Reading a nanobody interface on a lipocalin-like protein

The surface this nanobody covers is mostly β-strand, with neighbouring loops and a little helix, and it mixes hydrophobic side chains with polar ones. It belongs to a lipocalin-like domain-containing protein from Ectothiorhodospira mobilis. All structures and outcomes here are unverified predictions from a structural model, not measurements.

Target sequence: MPLLGCLSGCGPEAPLPHLGIWEVTRVVATEEGEEEADRKDALVGQRAVYTRHMAHFESMQCLRPQYTREPMPAGAGEPAVAGVEQAGSLQERIIISCRGKTLPPEQGGMLYLRDRDTLLMTWEGGILYLQRRSQGPSASY

Starting nanobody: QVQLVESGGGLVQVGGSLRLSCVVSGSLSSDDFIGWYRQAPGKRREMVADIFGDDYTFYAGSVKGRFTISRDNAKKTSYLQMNNVKPEDTGVYYCRLWGESEYWGQGTQVTVSS

Here is the predicted structure of the unmutated complex.
């Protein structure tokens, strides 16, 4: 039950369900070939960290990211994940902007939340599946 | 006020080992990355290794398997163990603390000689 006027956390930060520490468990390339095998070996086990103050995955590093949550479009689905996930299986997408500039999808700028513990990320011509490893020390509840 | 002081740089032979230390003066949060970056002459500064919390580590591909980052929270210190060093590892190594804010050390020179 909230106190009159203001709670701890009053003026609260928007809920951000993707915060935490995530690990790549699977890579789905959108182009087939030798690069898919190499990409899978190189990226599986790599980790992404998202907090309110920073985002980090591989070469992508972003201080004070802006995260924009959007519901998944009804019906037609999302072209970037078409053929990777069934329409309706993803709950929402999250767009990452860094210093006022939207990160390109190929640099991890688009995330898709399937459930609390499964996240998809666009990365360099493919889709990465990530499993949550931790809420992180600063993850919001 | 946070300050970072690197130490342990110097001359090392190809194939040798060196251990860098970064002491944090002030607060160190488990919510921060503490990491090591390097800059060779004429090149941009690049990430070498980062550690988040107690044991979530990140490495550049060029150093994976050869370098190990760690942190000792009691001593407010990060270590970079550099093994099997190569000439391309030569450069100034900078400690970085980043999260809500970003801080850099002044750097320590590592020179790999044959």
């Amino acid at each position: 039950m909230p106190l009159l006027g203001c709670l701890s956390g009053c003026g609260p930060e928007a809920p951000l369900p993707h915060l935490g520490i995530w690990e790549v468990t699977r890579v789905v390339a959108t182009e087939e070939g030798e690069e898919e095998a190499d990409r899978k070996d190189a990226l599986v086990g790599q980790r992404a960290v998202y907090t309110r103050h920073m985002a980090h995955f591989e070469s992508m590093q972003c201080l004070r990211p802006q995260y924009t949550r959007e519901p998944m479009p009804a019906g037609a689905g999302e072209p970037a994940v078409a053929g990777v996930e069934q329409a309706g299986s993803l709950q929402e997408r999250i767009i990452i902007s860094c210093r006022g500039k939207t990160l390109p999808p190929e640099q991890g700028g688009m995330l898709y939340l399937r459930d609390r513990d499964t996240l998809l990320m666009t990365w360099e011509g493919g889709i990465l599946y990530l499993q949550r490893r931790s809420q992180g020390p600063s993850a919001s509840y | 006020q946070v300050q970072l002081v690197e130490s342990g740089g110097g001359l090392v032979q190809v194939g040798g080992s060196l251990r860098l230390s970064c002491v944090v003066s002030g607060s160190l949060s488990s919510d921060d990355f503490i990491g090591w970056y390097r800059q060779a002459p004429g090149k941009r500064r690049e990430m070498v290794a980062d550690i988040f919390g107690d044991d979530y580590t990140f490495y550049a591909g060029s150093v994976k398997g050869r370098f190990t980052i760690s942190r000792d929270n009691a001593k407010k210190t990060s270590y970079l163990q550099m093994n099997n060093v190569k000439p391309e590892d030569t450069g100034v190594y900078y400690c970085r603390l980043w999260g809500e804010s970003e801080y850099w050390g002044q750097g320590t020179q590592v020179t790999v000689s044959s």

Numbering is sequential along each chain, with no antibody scheme. Every step edits the binder and is compared with the current lead, the best design up to that point, beginning with the starting nanobody.

Step 1. If the binder carries Gly99 to Ala and Glu100 to Gly in CDR3, does binding get stronger? Prediction: no, it weakens. In the lead, Gly99 only grazes target His53, Met54 and Leu63, while Glu100 rests against His53 and hydrogen-bonds through backbone to target Arg64. The variant has no reliable pose, and the two effects cannot be separated.

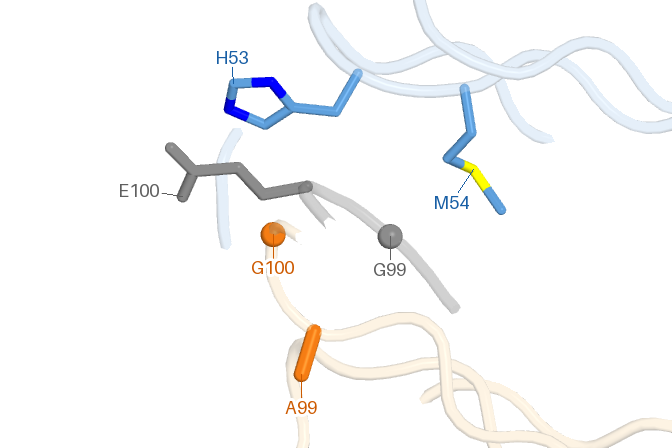
Gly99 to Ala and Glu100 to Gly, overlaid on the earlier pose, with old side chains gray, new ones orange and target His53 and Met54 blue. Dashes in these pictures mark polar contacts in a single prediction; some don't hold up in repeat predictions, and the text doesn't count them.

Step 2. With Phe33 to Asn in CDR1, is the complex more or less stable? Prediction: much less stable. The phenyl ring lies against target Val49, Met54 and His56, and without it the model cannot place the binder with confidence. Small, polar asparagine is probably a poor cover for this largely hydrophobic patch.

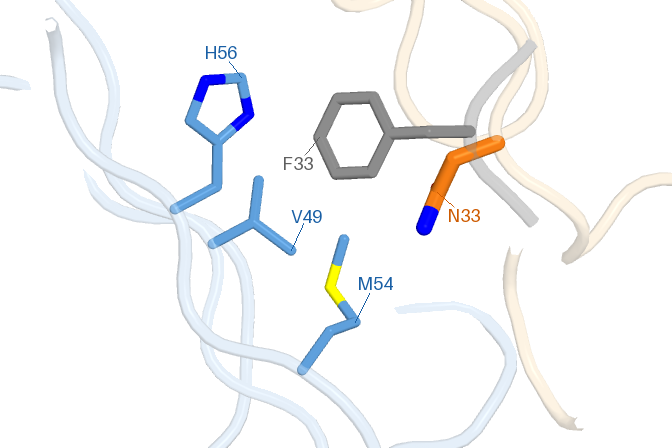
Phe33 to Asn, overlaid on the earlier pose beside target Val49, Met54 and His56.

Step 3. Do Arg96 to Pro and Trp98 to His, both in CDR3, make the binder less sticky? Prediction: yes, less sticky. Arg96 hydrogen-bonds to target Gln61, and Trp98 spreads over target Met54, His56, Gln61 and Leu63. No dependable pose emerges for the variant. Proline cannot donate that bond and histidine is less hydrophobic, so either could be responsible.

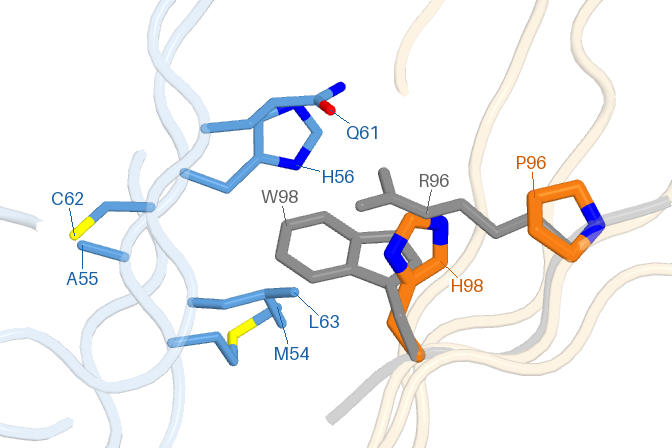
Arg96 to Pro and Trp98 to His, overlaid on the earlier pose near target Met54, His56, Gln61 and Leu63.

Step 4. Which direction does binding move with Arg96 to Gln? Prediction: downward. The pose again becomes uncertain. Glutamine can form hydrogen bonds, but it is shorter and uncharged, so reaching target Gln61 may take arginine's length or geometry.

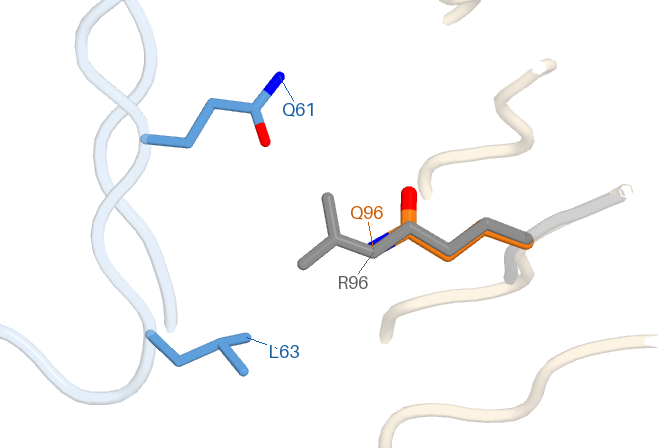
Arg96 to Gln, overlaid on the earlier pose with target Gln61 and Leu63.

Step 5. Does the Trp98 to Ile variant bind less or more avidly than the current lead? Prediction: more avidly. Isoleucine keeps target Met54 and Leu63 but leaves His56 and Gln61, which now hydrogen-bond with binder Asp50. Binder Gly99 gains a backbone hydrogen bond to target His53, although binder Phe58 loses touch with target Arg47. A compact hydrophobe seems to suit this spot while leaving room for polar partners to meet. The edit carries forward.

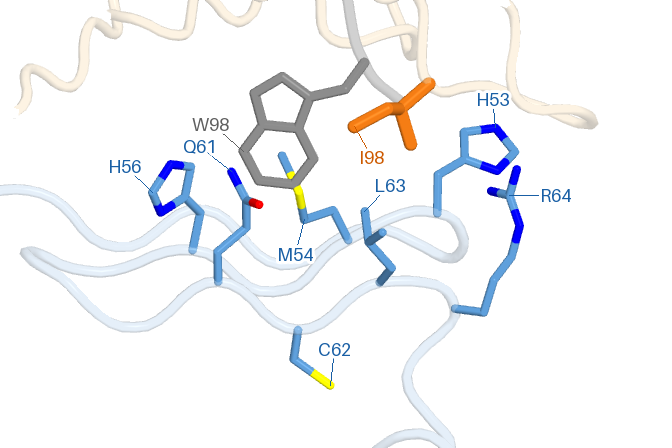
Trp98 to Ile among target His53, Met54, His56, Gln61 and Leu63.

Step 6. Would Gly26 to Trp in CDR1 strengthen binding? Prediction: no, it weakens instead. Neither residue touches the target consistently. Yet binder Ser30 loses target Tyr141, and target His56 loses its packing with binder Phe33 and its hydrogen bond with Asp50. Replacing flexible glycine with a bulky ring may reshape the loop.

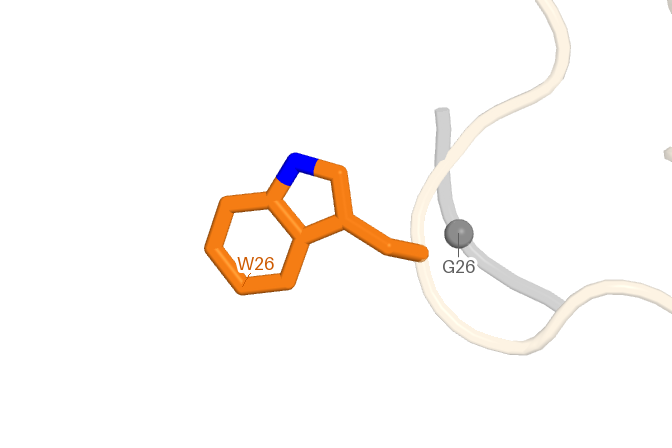
Gly26 to Trp, with no target residue near enough to draw.

Step 7. If Glu100 to Leu goes into CDR3, is the complex more or less stable? Prediction: far less stable. In the current lead, Glu100 forms a salt bridge with target Arg52 and leans on target His53. Leucine keeps only the His53 contact. The binder also loses Gly99's backbone bond to target Arg64, Ser30's contact with Tyr141 and Phe33's with His56. This basic edge of the target probably favors an acid.

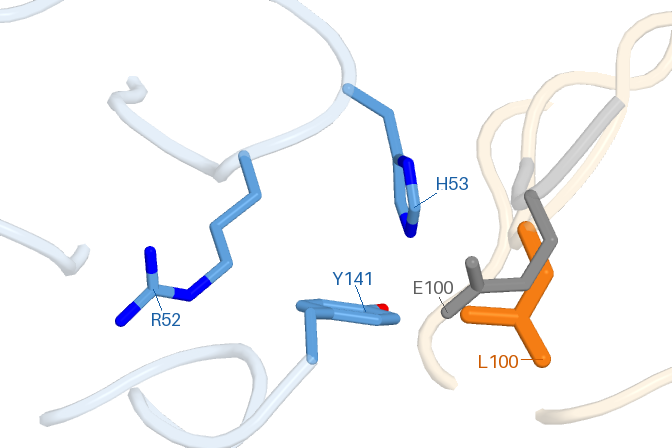
Glu100 to Leu near target Arg52, His53 and Tyr141.

Step 8. With Asp31 to Asn in CDR1 and Phe52 to Ile in CDR2, does the binder become less sticky? Prediction: yes, much less. In the lead, Asp31 touches target Pro137, and Phe52 spans target Ile21, Val49, Thr51 and Pro137. The variant's placement is unreliable. A charge and a broad ring go at once, so neither can take the blame alone.

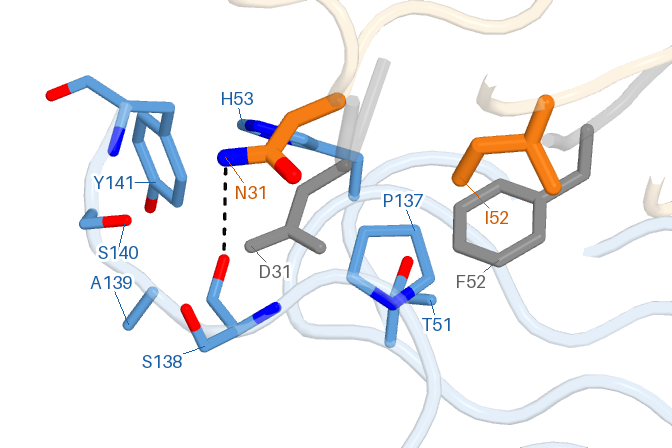
Asp31 to Asn and Phe52 to Ile near target Thr51, His53, Pro137 and Ser138.

Step 9. Which way does binding move with Phe52 to Val? Prediction: sharply downward. Valine holds on to target Val49 but no longer reaches Ile21, Thr51 or Pro137. Binder Asp55 gains a backbone hydrogen bond to target Arg47, while Ser30, Phe33 and Glu100 each lose packing against the target. Hydrophobicity alone appears insufficient here without a ring's reach.

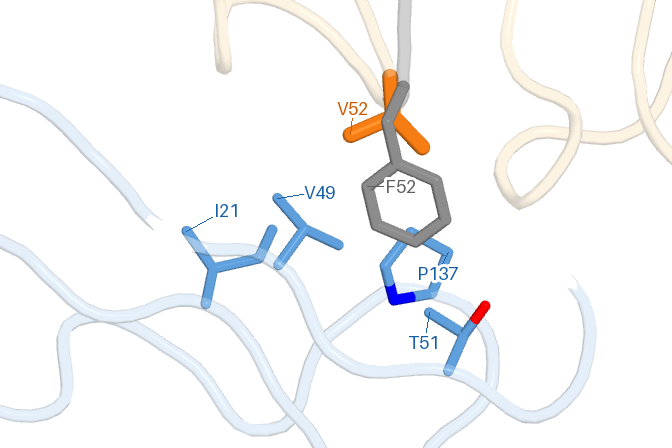
Phe52 to Val with target Ile21, Val49, Thr51 and Pro137.

Step 10. Does a variant with Phe33 to Trp and Phe52 to Ala bind less or more avidly? Prediction: far less avidly. Both original rings meet target Val49, and the model finds no convincing pose once one grows and the other disappears. Alanine's small size could explain this, given the valine result, but tryptophan's own effect is unknown.

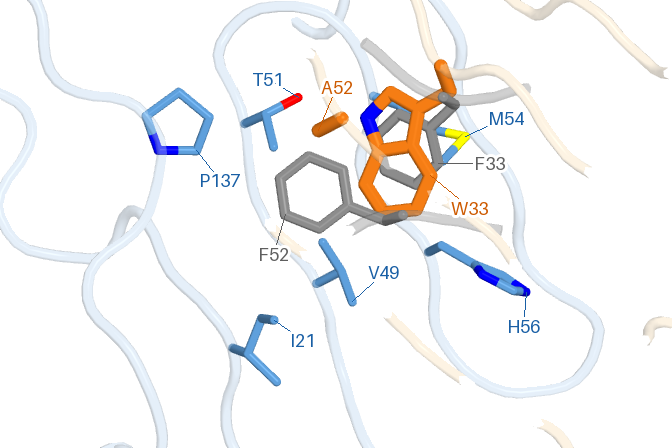
Phe33 to Trp and Phe52 to Ala beside target Ile21, Val49, Met54, His56 and Pro137.

Step 11. If the binder carries Leu28 to Phe in CDR1 and Phe52 to Tyr, does binding get stronger? Prediction: yes, it does. Tyrosine preserves the ring and its contacts with target Ile21, Val49, Thr51 and Pro137, while position 28 makes no lasting contact before or after. Binder Ser30 loses target Tyr141, and Asp50 loses its bond to target Gln61. The contacts do not explain the gain or show which edit supplies it. Both join the lead.

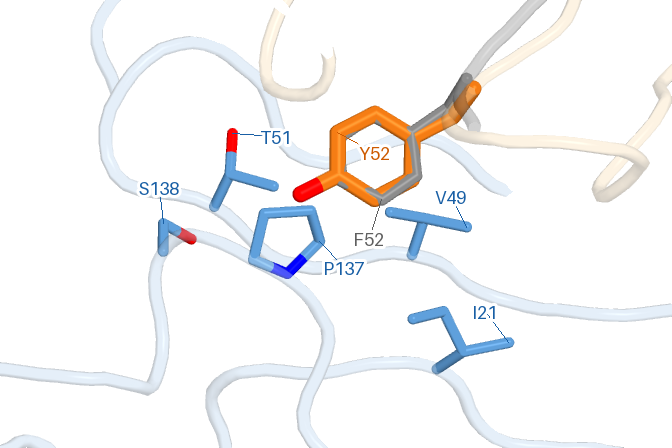
Phe52 to Tyr with target Ile21, Val49, Thr51, Pro137 and Ser138.

Step 12. With Tyr56 to Val in CDR2, is the complex more or less stable? Prediction: more stable. Valine retains tyrosine's contacts with target Ile21 and Arg47 and adds Val49. Its short, branched side chain may nestle closer to the hydrophobic strand surface than the ring does. This variant becomes the current lead.

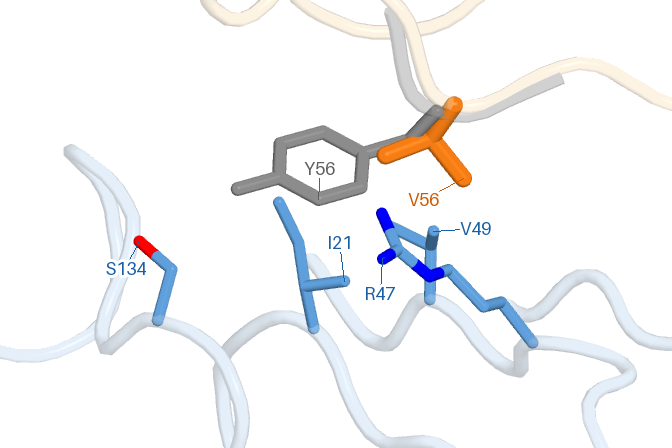
Tyr56 to Val near target Ile21, Arg47 and Val49.

Step 13. Does Tyr52 to Val make the binder less sticky? Prediction: yes, less sticky. As in step 9, valine touches only target Val49, giving up Ile21, Thr51 and Pro137. The same swap that helps at binder position 56 hurts here, probably because these partners are too widely spread for a short side chain.

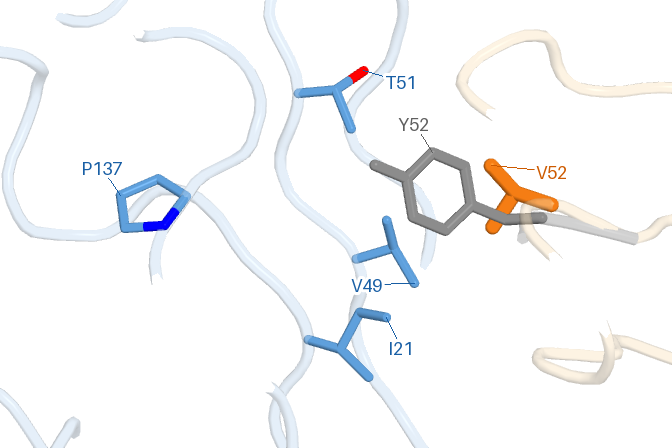
Tyr52 to Val with target Ile21, Val49, Thr51 and Pro137.

Step 14. Which direction does binding move with Tyr52 to Lys and Ile98 to Gln? Prediction: steeply downward. The binder adopts a different pose. Lys52 abandons tyrosine's patch for target Met54 and Leu63, while Gln98 touches target Gln61 in place of isoleucine's His53, Met54 and Leu63. Making both hydrophobic anchors polar plausibly undoes the original fit, though their shares are unknown.

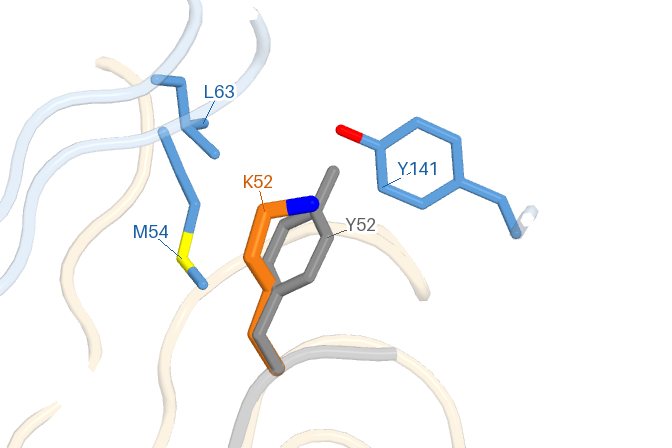
Tyr52 to Lys, with the old binder overlaid on the new pose near target Met54, Leu63 and Tyr141.

Step 15. Does the Gly99 to Asp variant bind less or more avidly than the current lead? Prediction: about equally. The backbone hydrogen bond to target His53 survives, but those from binder positions 99 and 100 to target Arg64 disappear. Either they matter little or the new negative charge near Arg64 compensates. The lead keeps glycine.

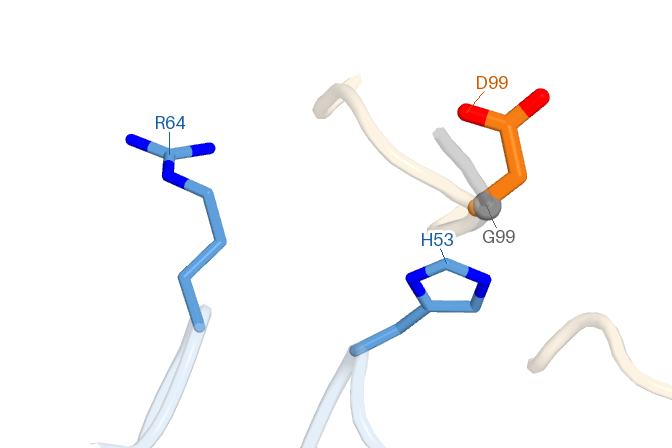
Gly99 to Asp beside target His53 and Arg64.

Step 16. Would Phe33 to Tyr strengthen binding? Prediction: no, it weakens greatly. The ring still meets target Val49, Met54 and His56 but loses Thr51, which Phe33 touches in the current lead. Binder Asp50 shifts its hydrogen bond from target His56 to Gln61, and Gly99 loses its bond to target Arg64. The site seems to accommodate even one added hydroxyl poorly.

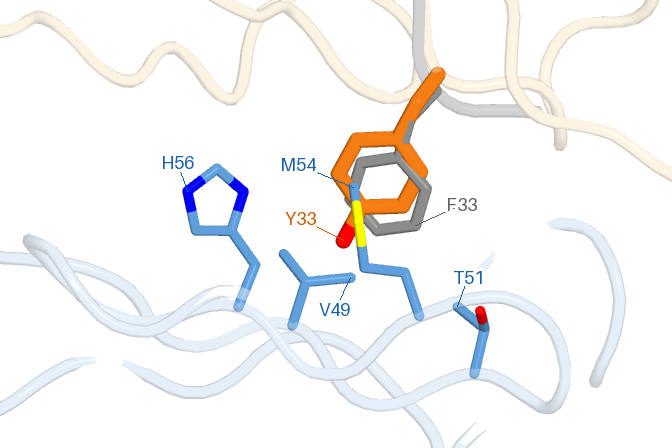
Phe33 to Tyr among target Val49, Thr51, Met54 and His56.

Step 17. If Phe58 to Lys goes into CDR2, is the complex more or less stable? Prediction: much less stable. Phenylalanine covers target Val49 and His56. Lysine keeps His56 and forms a salt bridge with target Glu58, but leaves Val49. Binder Asp50 gains a bond to target Gln61, while Gly99 loses its bond to Arg64. The new charge pair apparently cannot repay the lost hydrophobic cover.

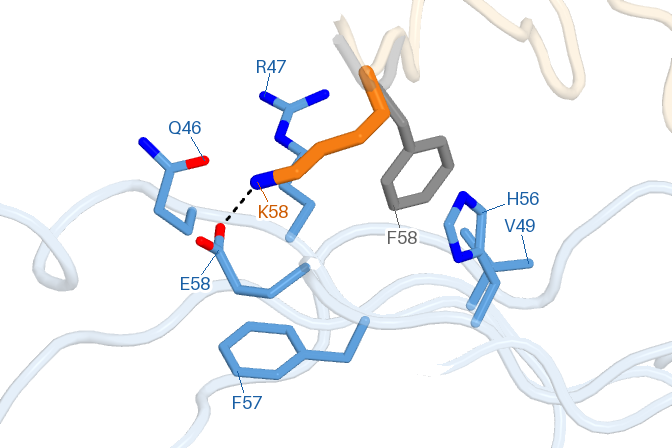
Phe58 to Lys near target Val49, His56 and Glu58.

Step 18. With Phe33 to Tyr and Gly99 to Ala, does the binder become less sticky? Prediction: yes, far less. Tyr33 again loses target Thr51, and binder Asp50 again trades target His56 for Gln61. Ala99 keeps the backbone bond to target His53 but not to Arg64. Tyrosine alone produces these changes in step 16, so it likely accounts for the drop, and alanine offers no rescue.

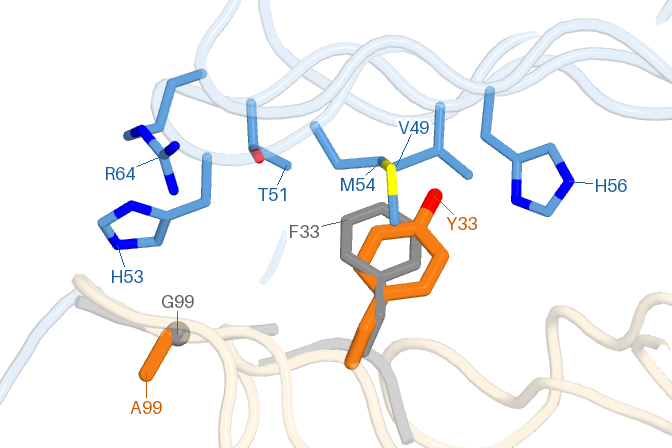
Phe33 to Tyr and Gly99 to Ala with target Val49, Thr51, His53, Met54, His56 and Arg64.

The best design overall comes from step 12 and carries Leu28 to Phe, Phe52 to Tyr, Tyr56 to Val and Trp98 to Ile. Its interface is modelled with confidence, and its predicted binding is far better than the starting nanobody's.

Final nanobody: QVQLVESGGGLVQVGGSLRLSCVVSGSFSSDDFIGWYRQAPGKRREMVADIYGDDVTFYAGSVKGRFTISRDNAKKTSYLQMNNVKPEDTGVYYCRLIGESEYWGQGTQVTVSS

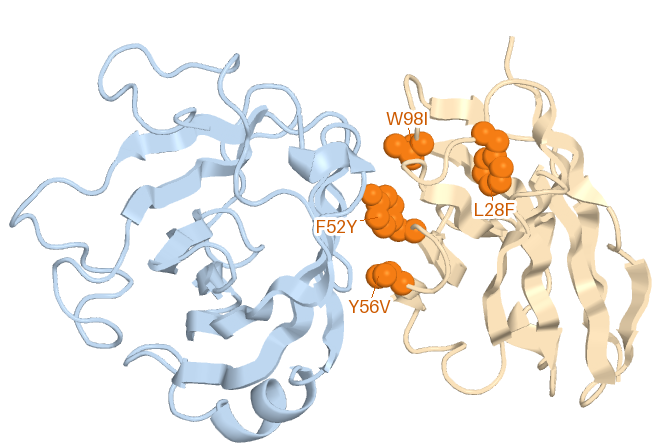
The whole final complex, with the target pale blue, the binder pale orange and side chains that differ from the start as orange spheres.

So what does this target want? The predictions favor hydrophobic cover around target Val49, supplied by binder positions 33, 52, 56 and 58. They favor phenylalanine at 33 and 58, an aromatic ring at 52 that stretches from target Ile21 to Pro137, and compact valine at 56. At 98, isoleucine suits target Met54 and Leu63 better than tryptophan.

Around that core, they favor keeping binder Arg96 for target Gln61 and Glu100 beside the target's basic loop, although the salt bridge to Arg52 is not seen in the final model. Binder Asp31, Tyr37 and Asp50 hydrogen-bond to target Ser138, Gln61 and His56 respectively, but none is edited alone. Position 99 works through its backbone and tolerates aspartate.

The predictions argue against shrinking the ring at 52, adding polarity at 33, trading the ring at 58 for lysine and its salt bridge, or putting leucine at 100. They also disfavor tryptophan at 26, even though that position makes no steady contact with the target.